Mutating a nanobody against ribosomal protein bL21

The surface that the nanobody covers on large ribosomal subunit protein bL21 is made of β-strands and adjoining loops, where exposed hydrophobic side chains lie among polar and charged ones. All structures and changes in binding described here are computed, and none has been checked by experiment.

Target sequence: MSYAIVQISGKQYKVSEGDKITVARLEAEEGETVKITDVLLASNGTDVKIGEPLVAGAEVSIRITEHNRAPKIRVAKFKSKSKYRKVNGHKQLQTLVEVIKIKA

Starting nanobody: QVQLQESGGGLVQAGGSLRLSCAASGTDLSINLTGWYRQAPGKEREFVATIISDGSTMYADSVKGRFTISRDNAKNTVYLQMNSLKPEDTAVYYCAVHELGDYLRGRISLYWGQGTQVTVSS

The predicted pose of the binder on its target:
């Protein structure tokens, strides 16, 4: 079973073709395909290529399916103005993607 | 500056267990990809196990079910518990971290420890 570990926006994700995963918000539009070249590790099921620091020539194609908000969490912030803000609906921004192809 | 120090290697009989440690300074292992790799004499370095920021783990097929990677964030240390050791597990074991740099467009850098010898006798 092929998989890769990619870095997207400072976080790592283990991905396989066909996976539908949620990542930190991406700038691309819904329906757009994005190529991720920050591939740290890639496996074809038997051989594992280790990135040094990236796996040369590797890329993972993902399709943006939708931009969402994470489940609501309480946001409490203290600033020099001492403003406590409870923001209804504001959460970490997320992007749902489908992994289309892993080229290792 | 990132430094990784492995420990816990040694000589053990087949069927035995060892626990390797990788203590880090200059980087936060809880947010980076940290892994164990090994190199036996005359062979290329090979992947053993990794742990990523969300705690997900991956293992080489040859060690799956026998080895467990874990992380203690308070100690900034990653471990490899090795059970049911076999002579073919004999190698120098390295920990390594893929770290995102601190520039606007962070560059991923790979840092290696010095390695710790594991020898499994039959």
């Amino acid at each position: 079973m092929s998989y890769a570990i990619v870095q997207i926006s400072g976080k790592q994700y283990k991905v396989s073709e066909g996976d539908k995963i949620t990542v930190a918000r991406l700038e691309a539009e819904e329906g757009e395909t994005v190529k991720i070249t920050d591939v740290l590790l890639a496996s074809n099921g038997t051989d594992v290529k280790i990135g040094e620091p990236l796996v040369a020539g590797a890329e993972v194609s993902i399709r943006i399916t939708e931009h969402n908000r994470a489940p609501k969490i309480r946001v409490a912030k203290f600033k020099s103005k001492s403003k406590y803000r409870k923001v209804n609906g504001h959460k970490q921004l997320q992007t749902l993607v489908e992994v289309i192809k892993i080229k290792a | 500056q990132v430094q990784l120090q492995e420990s816990g290697g040694g000589l053990v009989q087949a069927g035995g267990s060892l626990r390797l440690s990788c203590a880090a300074s200059g980087t936060d292992l809880s947010i980076n990809l940290t892994g164990w790799y090994r190199q036996a004499p005359g062979k290329e370095r090979e992947f053993v196990a990794t742990i990523i920021s969300d705690g997900s783990t991956m293992y080489a097929d040859s060690v799956k079910g026998r080895f467990t990677i874990s992380r203690d964030n308070a100690k900034n240390t990653v471990y490899l518990q090795m059970n049911s050791l076999k002579p073919e597990d004999t190698a120098v074991y390295y920990c390594a971290v893929h770290e995102l740099g601190d520039y606007l467009r962070g560059r991923i850098s790979l840092y290696w420890g010095q390695g710790t010898q594991v020898t499994v006798s039959s």

Residues are numbered sequentially along each chain, not by an antibody scheme. At the start, the binder's CDR1 and CDR2 face target Ile5 and the stretch from Gln12 to Lys14. Its framework residues Tyr37 and Phe47 cover target Leu41, Val48 and Ile50, while CDR3 spans target Gln7, Asp38, Leu40 and Gly51 to Pro53. Each round mutates the running best, initially the starting nanobody, and is compared with it.

Round 1. S53T with I108Y ranks lower. In CDR2, Thr53 keeps a hydrogen bond to target Gln12 but lacks serine's backbone bond. In CDR3, Tyr108 gains a hydrogen bond to target Asp38 and reaches Leu54, but leaves Leu40. The binder's Ile31 also loses its bond to target Gln12. The new polar contact may not repay these losses, though neither mutation can be singled out.

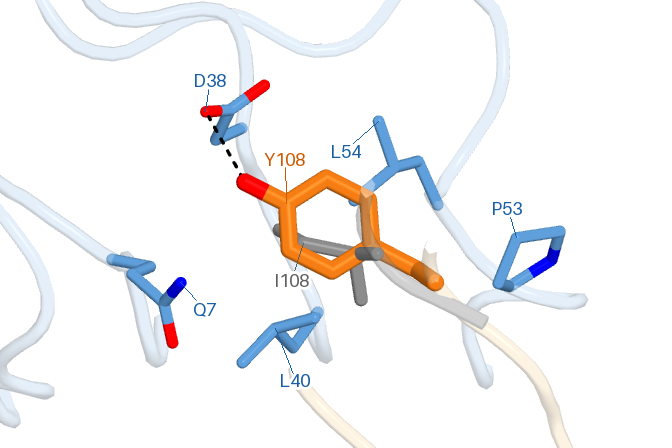
I108Y near target Gln7, Asp38, Leu40, Pro53 and Leu54, with the old side chain gray, the new one orange and target residues blue. Throughout, dashed lines are the polar contacts of just the one model drawn; only those that persist from model to model count as bonds in the text.

Round 2. With L100I and L110S, both in CDR3, predicted binding is greatly reduced. Leu100 only grazes target Gln7 and Gly10, whereas Leu110 rests against target Glu52 and Pro53. The mutant cannot be placed reliably, so its contacts are unknown. Losing hydrophobic cover at 110 is a plausible cause, but branching at 100 could also matter.

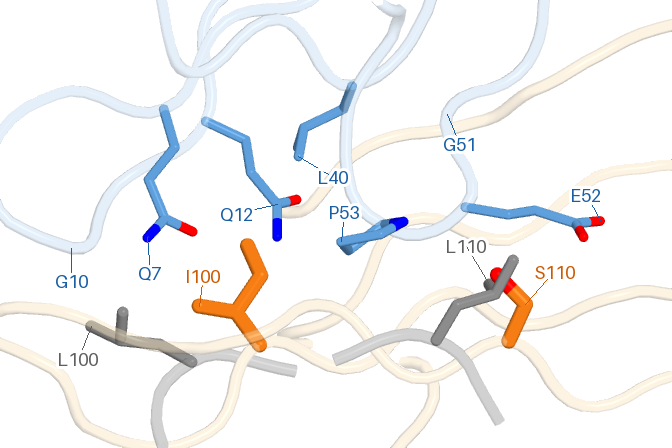
L100I and L110S with target Gln7, Gly10, Gln12, Leu40 and Gly51 to Pro53.

Round 3. I52V and L110I leave predicted binding essentially unchanged. Ile110 meets target Glu52 and Pro53 as leucine does. In CDR2, the shorter Val52 keeps target Ile5 and Gln12 but no longer reaches Tyr13. Hydrogen bonds to target Gln12 from the binder's Ile31 and Ser53 give way to one from its Leu33 backbone. The pair appears tolerated but is not kept.

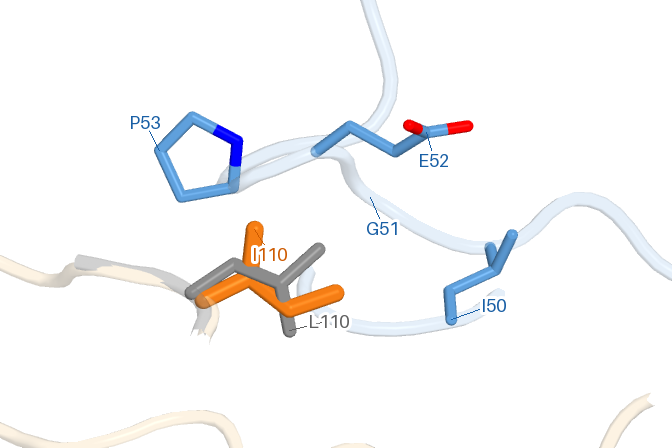
L110I beside target Ile50 to Pro53.

Round 4. The combination of I31W and T50Y ranks far lower. Trp31 in CDR1 retains the backbone bond to target Gln12, and Tyr50 in CDR2 presses against target Ile5 and Leu41, which threonine only brushes. The one loss, between binder Ile52 and target Tyr13, hardly explains such a drop. Either large ring may crowd its surroundings.

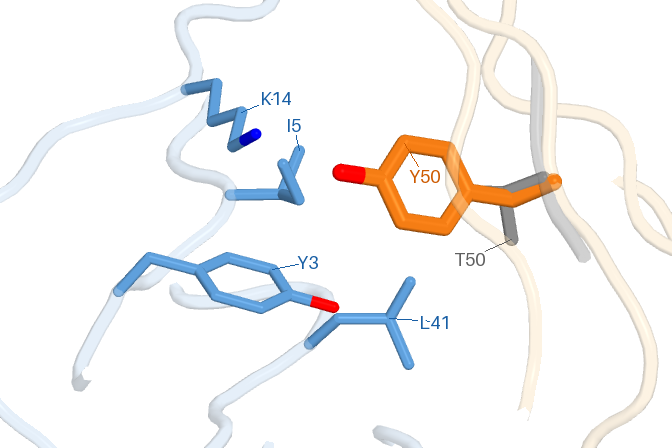
T50Y near target Tyr3, Ile5, Lys14 and Leu41.

Round 5. N32R reduces predicted binding. This CDR1 position makes only glancing contact with target Gln12, before and after. Bonds to that glutamine shift from binder Ile31 and Ser53 to Leu33, but the same shift accompanies no penalty in round 3. Arginine's length or positive charge may be unwelcome on a strand that carries target Lys11 and Lys14.

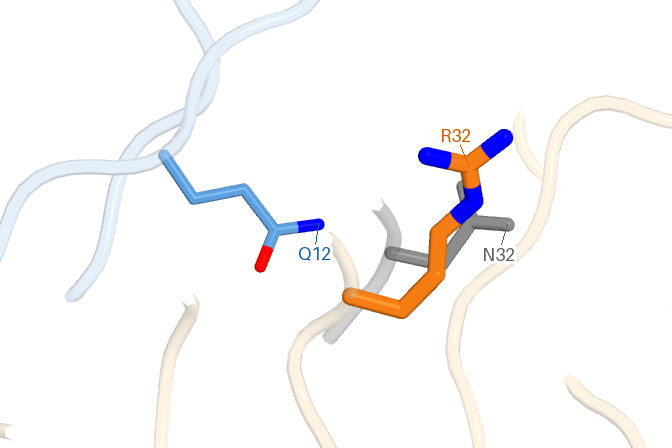
N32R beside target Gln12.

Round 6. L33F ranks lower. Leucine at this CDR1 position lies across target Ile5 and Leu40; phenylalanine keeps both and adds Gln12 and Leu41. The contacts alone do not account for the result. A broad, rigid ring may fit this hydrophobic patch less comfortably than an aliphatic chain, despite touching more of it.

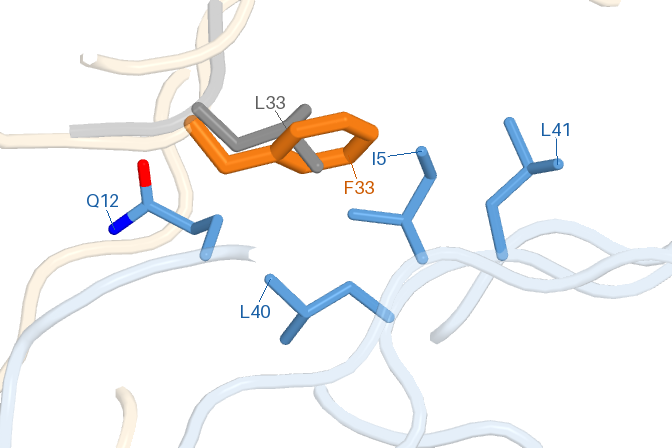
L33F among target Ile5, Gln12, Leu40 and Leu41.

Round 7. Predicted binding is improved by N32D with M58E, and this design becomes the running best. Asp32, like asparagine, scarcely meets target Gln12. In CDR2, Glu58 gives up methionine's contact with target Ile5, stays against Tyr3 and Lys14, and forms a salt bridge with the lysine. Binder His98 and Trp112 also gain contact with target Ile50. Charge pairing is an attractive explanation, although the two mutations are not separated here.

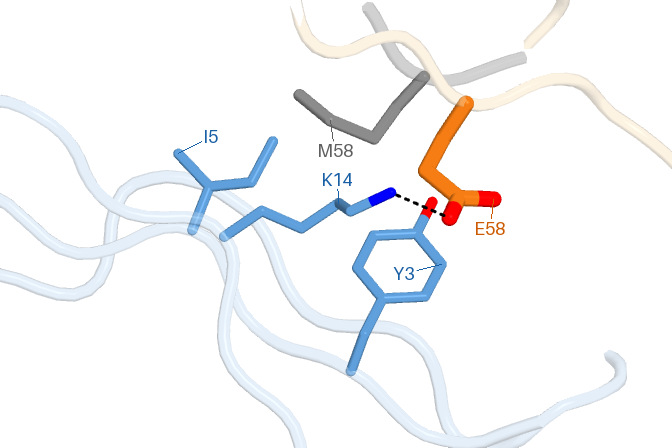
M58E with target Tyr3, Ile5 and Lys14.

Round 8. T57D ranks about the same and is not carried forward. Threonine in CDR2 is at the fringe of target Lys14, and aspartate makes a backbone hydrogen bond to it but no second salt bridge. Meanwhile, binder Ile108 leaves target Asp38 and binder Leu110 leaves target Pro53. The extra negative charge brings no evident benefit.

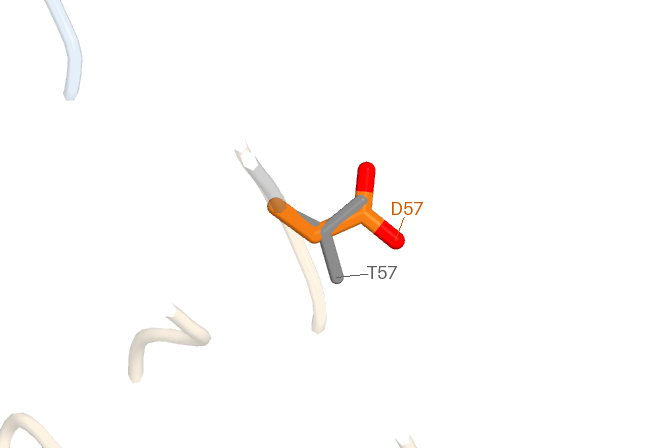
T57D, with no target residue close enough to be drawn.

Round 9. E58L reduces predicted binding. Leucine touches target Tyr3 and Lys14 and recovers Ile5, but cannot form the salt bridge. The same two CDR3 contacts disappear as in round 8, where the ranking holds. This suggests that pairing with the target's lysine is worth more than added hydrophobic contact.

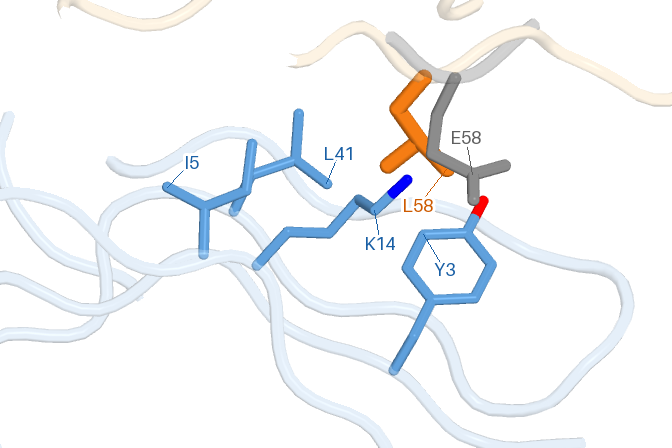
E58L near target Tyr3, Ile5, Lys14 and Leu41.

Round 10. Together, S53V and A96V rank lower. Val96, at the base of CDR3, makes firmer contact with target Ile50 than alanine does. Val53, however, loses serine's backbone bond to target Gln12 and retains only marginal contact, and binder Ile108 leaves target Asp38. A branched, nonpolar residue may suit the glutamine poorly, though Val96 could share responsibility.

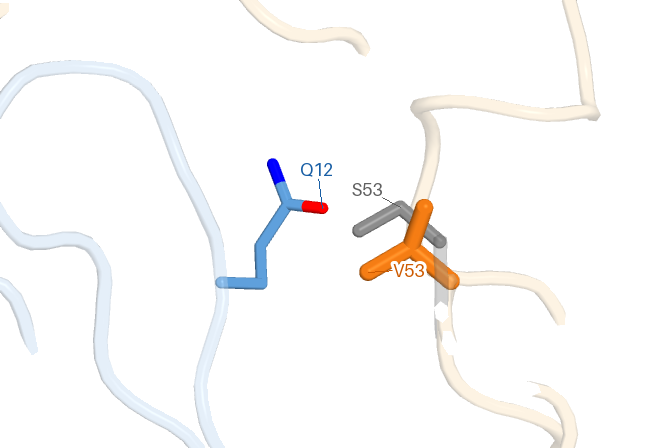
S53V beside target Gln12.

Round 11. After L110F, predicted binding is about unchanged, so leucine stays. Both side chains lie against target Ile50, Glu52 and Pro53, and binder Trp112 gains a hydrogen bond to target Glu52 without lifting the ranking. Taken with round 3, this suggests that position 110 accepts hydrophobic residues of several shapes.

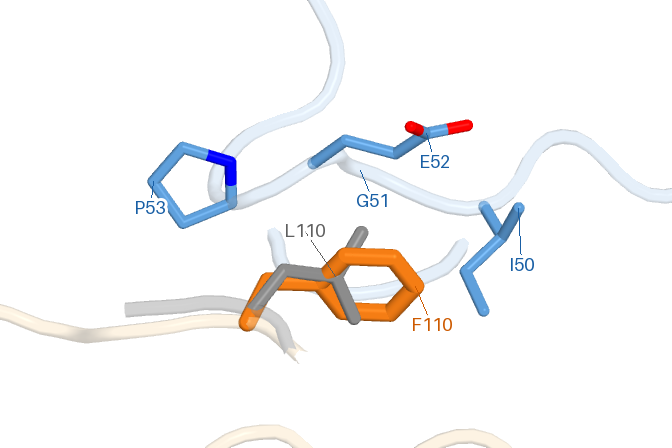
L110F against target Ile50 to Pro53.

Round 12. H98L ranks lower. Leucine preserves this CDR3 position's contacts with target Leu40, Ile50 and Pro53, but not histidine's hydrogen bonds to the backbone of target Gly51 and Pro53. Other contacts shuffle, including the loss of the bond from binder Ser53 to target Gln12. Histidine probably suits the site because it both fills space and satisfies backbone polar groups.

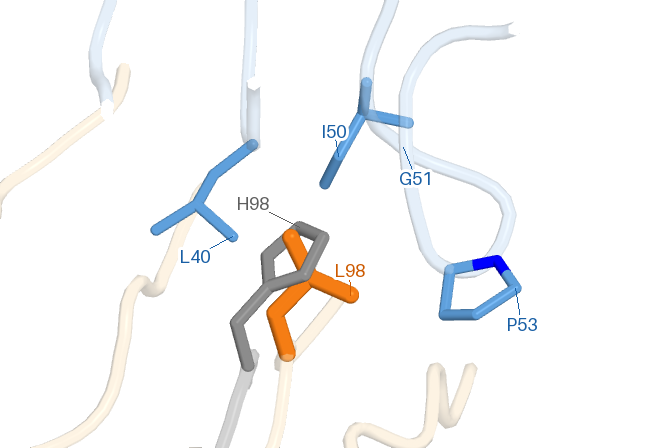
H98L among target Leu40, Ile50, Gly51 and Pro53.

Round 13. Predicted binding is reduced with I108M. Methionine keeps target Gln7 and Leu40 and reaches Leu54, but lets go of Asp38 and Pro53. Binder Leu110 also leaves target Pro53, while binder Tyr103 picks up target Gln7. Isoleucine's compact, branched shape may sit here better than a longer side chain, consistent with round 1.

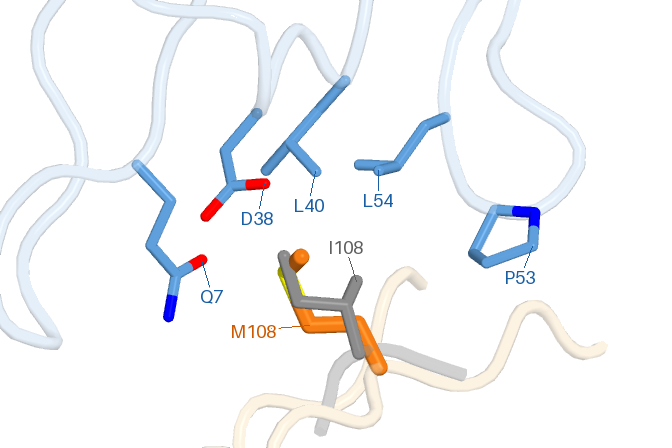
I108M with target Gln7, Asp38, Leu40, Pro53 and Leu54.

Round 14. I52L ranks higher and joins Asp32 and Glu58 in the running best. Leucine touches the same target residues as isoleucine, Ile5, Gln12 and Tyr13, and binder Leu33 gains contact with target Gln12. With size and partners unchanged, the gain may come from a closer fit when the branch moves one carbon farther from the backbone.

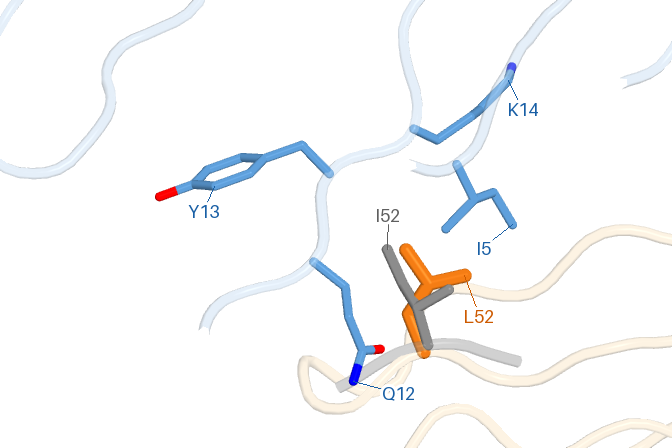
I52L near target Ile5 and Gln12 to Lys14.

Round 15. I31L with E58F sharply reduces predicted binding. Leu31 loses the backbone bond to target Gln12, and Phe58 stays against target Tyr3 and Lys14 without the salt bridge. Binder Leu33, Thr50 and Leu52 lose target Gln12, Leu41 and Ile5, respectively. Removing the charge pair likely contributes, as in round 9, but each mutation's share is unknown.

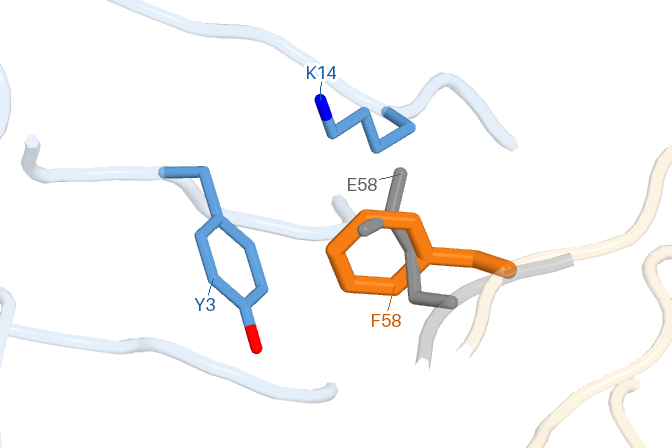
E58F beside target Tyr3 and Lys14.

Round 16. S53T paired with L100A ranks lower. Thr53 keeps the backbone bond to target Gln12 and adds another hydrogen bond to it. Ala100 largely withdraws from target Gln7 and Gly10, which leucine contacts in the running best. Either that lost contact or threonine's extra methyl group could be responsible.

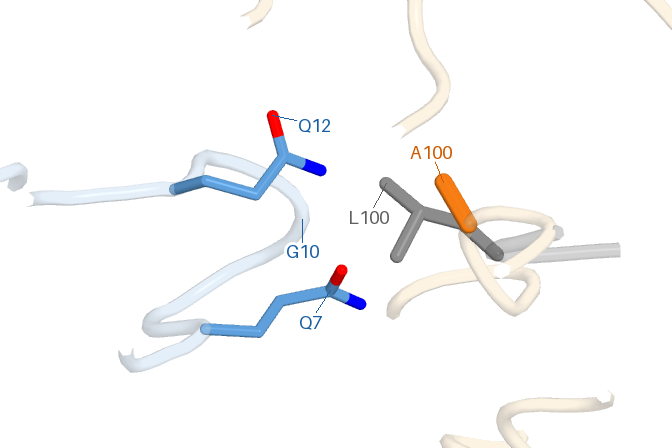
L100A near target Gln7, Gly10 and Gln12.

Round 17. L100A alone leaves predicted binding about unchanged and is not adopted. Alanine only skims target Gln7, Gly10 and Gln12, so leucine's closer contact seems dispensable. This points to S53T as the liability in round 16, despite its additional hydrogen bond, and fits the lower ranking of every design with a β-branched residue at 53.

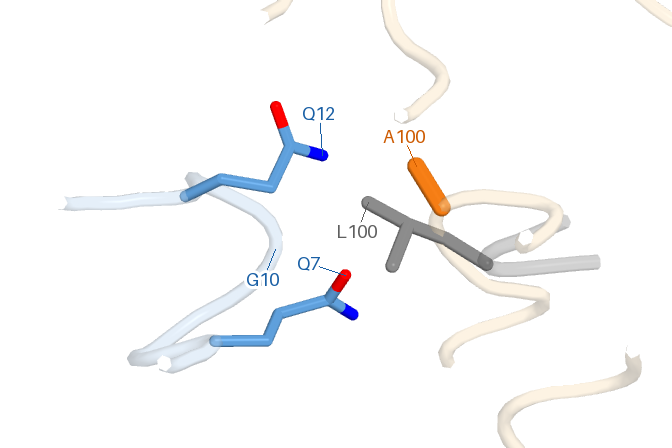
L100A as a single mutation, with target Gln7, Gly10 and Gln12.

Round 18. D32N with L33M improves predicted binding and becomes the running best. Restoring asparagine gives up a backbone bond that Asp32 has by now formed with target Gln12. Met33 covers target Ile5, Gln12 and Leu40, just as leucine does. Binder Phe47 gains target Ile50 and binder Ile108 gains target Leu54, while binder Thr50, His98 and Leu100 each lose a contact. Flexible methionine may adapt better than leucine or phenylalanine, but the reversion at 32 could also contribute.

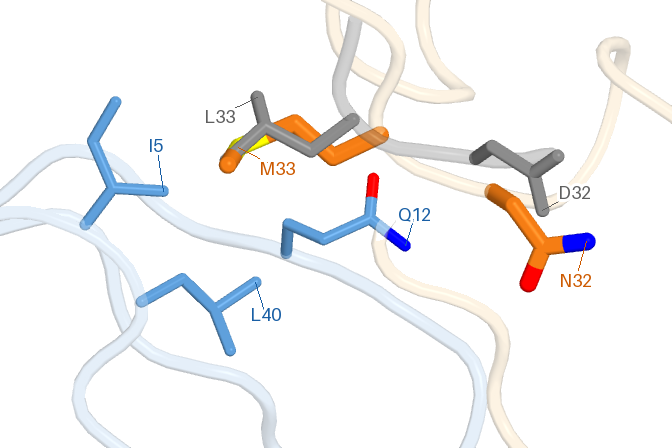
L33M and D32N with target Ile5, Gln12 and Leu40.

The round 18 design is the best overall. It carries L33M, I52L and M58E, ranks far higher than the starting nanobody, and has a confidently predicted interface.

Final nanobody: QVQLQESGGGLVQAGGSLRLSCAASGTDLSINMTGWYRQAPGKEREFVATILSDGSTEYADSVKGRFTISRDNAKNTVYLQMNSLKPEDTAVYYCAVHELGDYLRGRISLYWGQGTQVTVSS

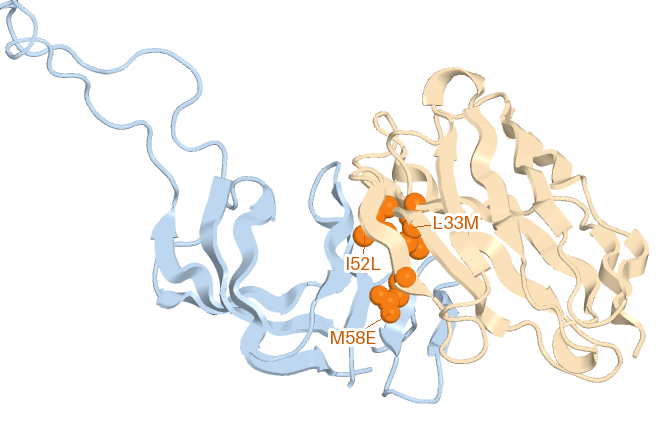
The final complex, with the target pale blue, the binder pale orange and side chains that differ from the start as orange spheres.

Against this target, the predictions favor nonaromatic hydrophobic side chains around its Ile5, Gln12 and Leu40: methionine at binder position 33, in combination with Asn32, and leucine at 52. They favor glutamate at binder position 58 to pair with target Lys14, and a small serine at 53, which joins the binder's Ile31 backbone in hydrogen bonding to target Gln12.

In CDR3, the preferred residues are histidine at 98, bonding to the backbone of target Gly51 and Pro53, and isoleucine at 108 beside target Leu40. Binder position 110 accepts leucine, isoleucine or phenylalanine over target Pro53, and 100 tolerates alanine. The binder's Tyr37 and Phe47 cover the hydrophobic patch around target Ile50, though neither is varied.

The predictions argue against arginine at binder position 32, phenylalanine at 33, β-branching at 53, leucine at 58 or 98, and methionine at 108. The largest setbacks come from pairs whose members are not separated: L100I with L110S, I31W with T50Y, and I31L with E58F. Extra contacts alone do not ensure better predicted binding; shape and well-placed polar partners appear to matter more.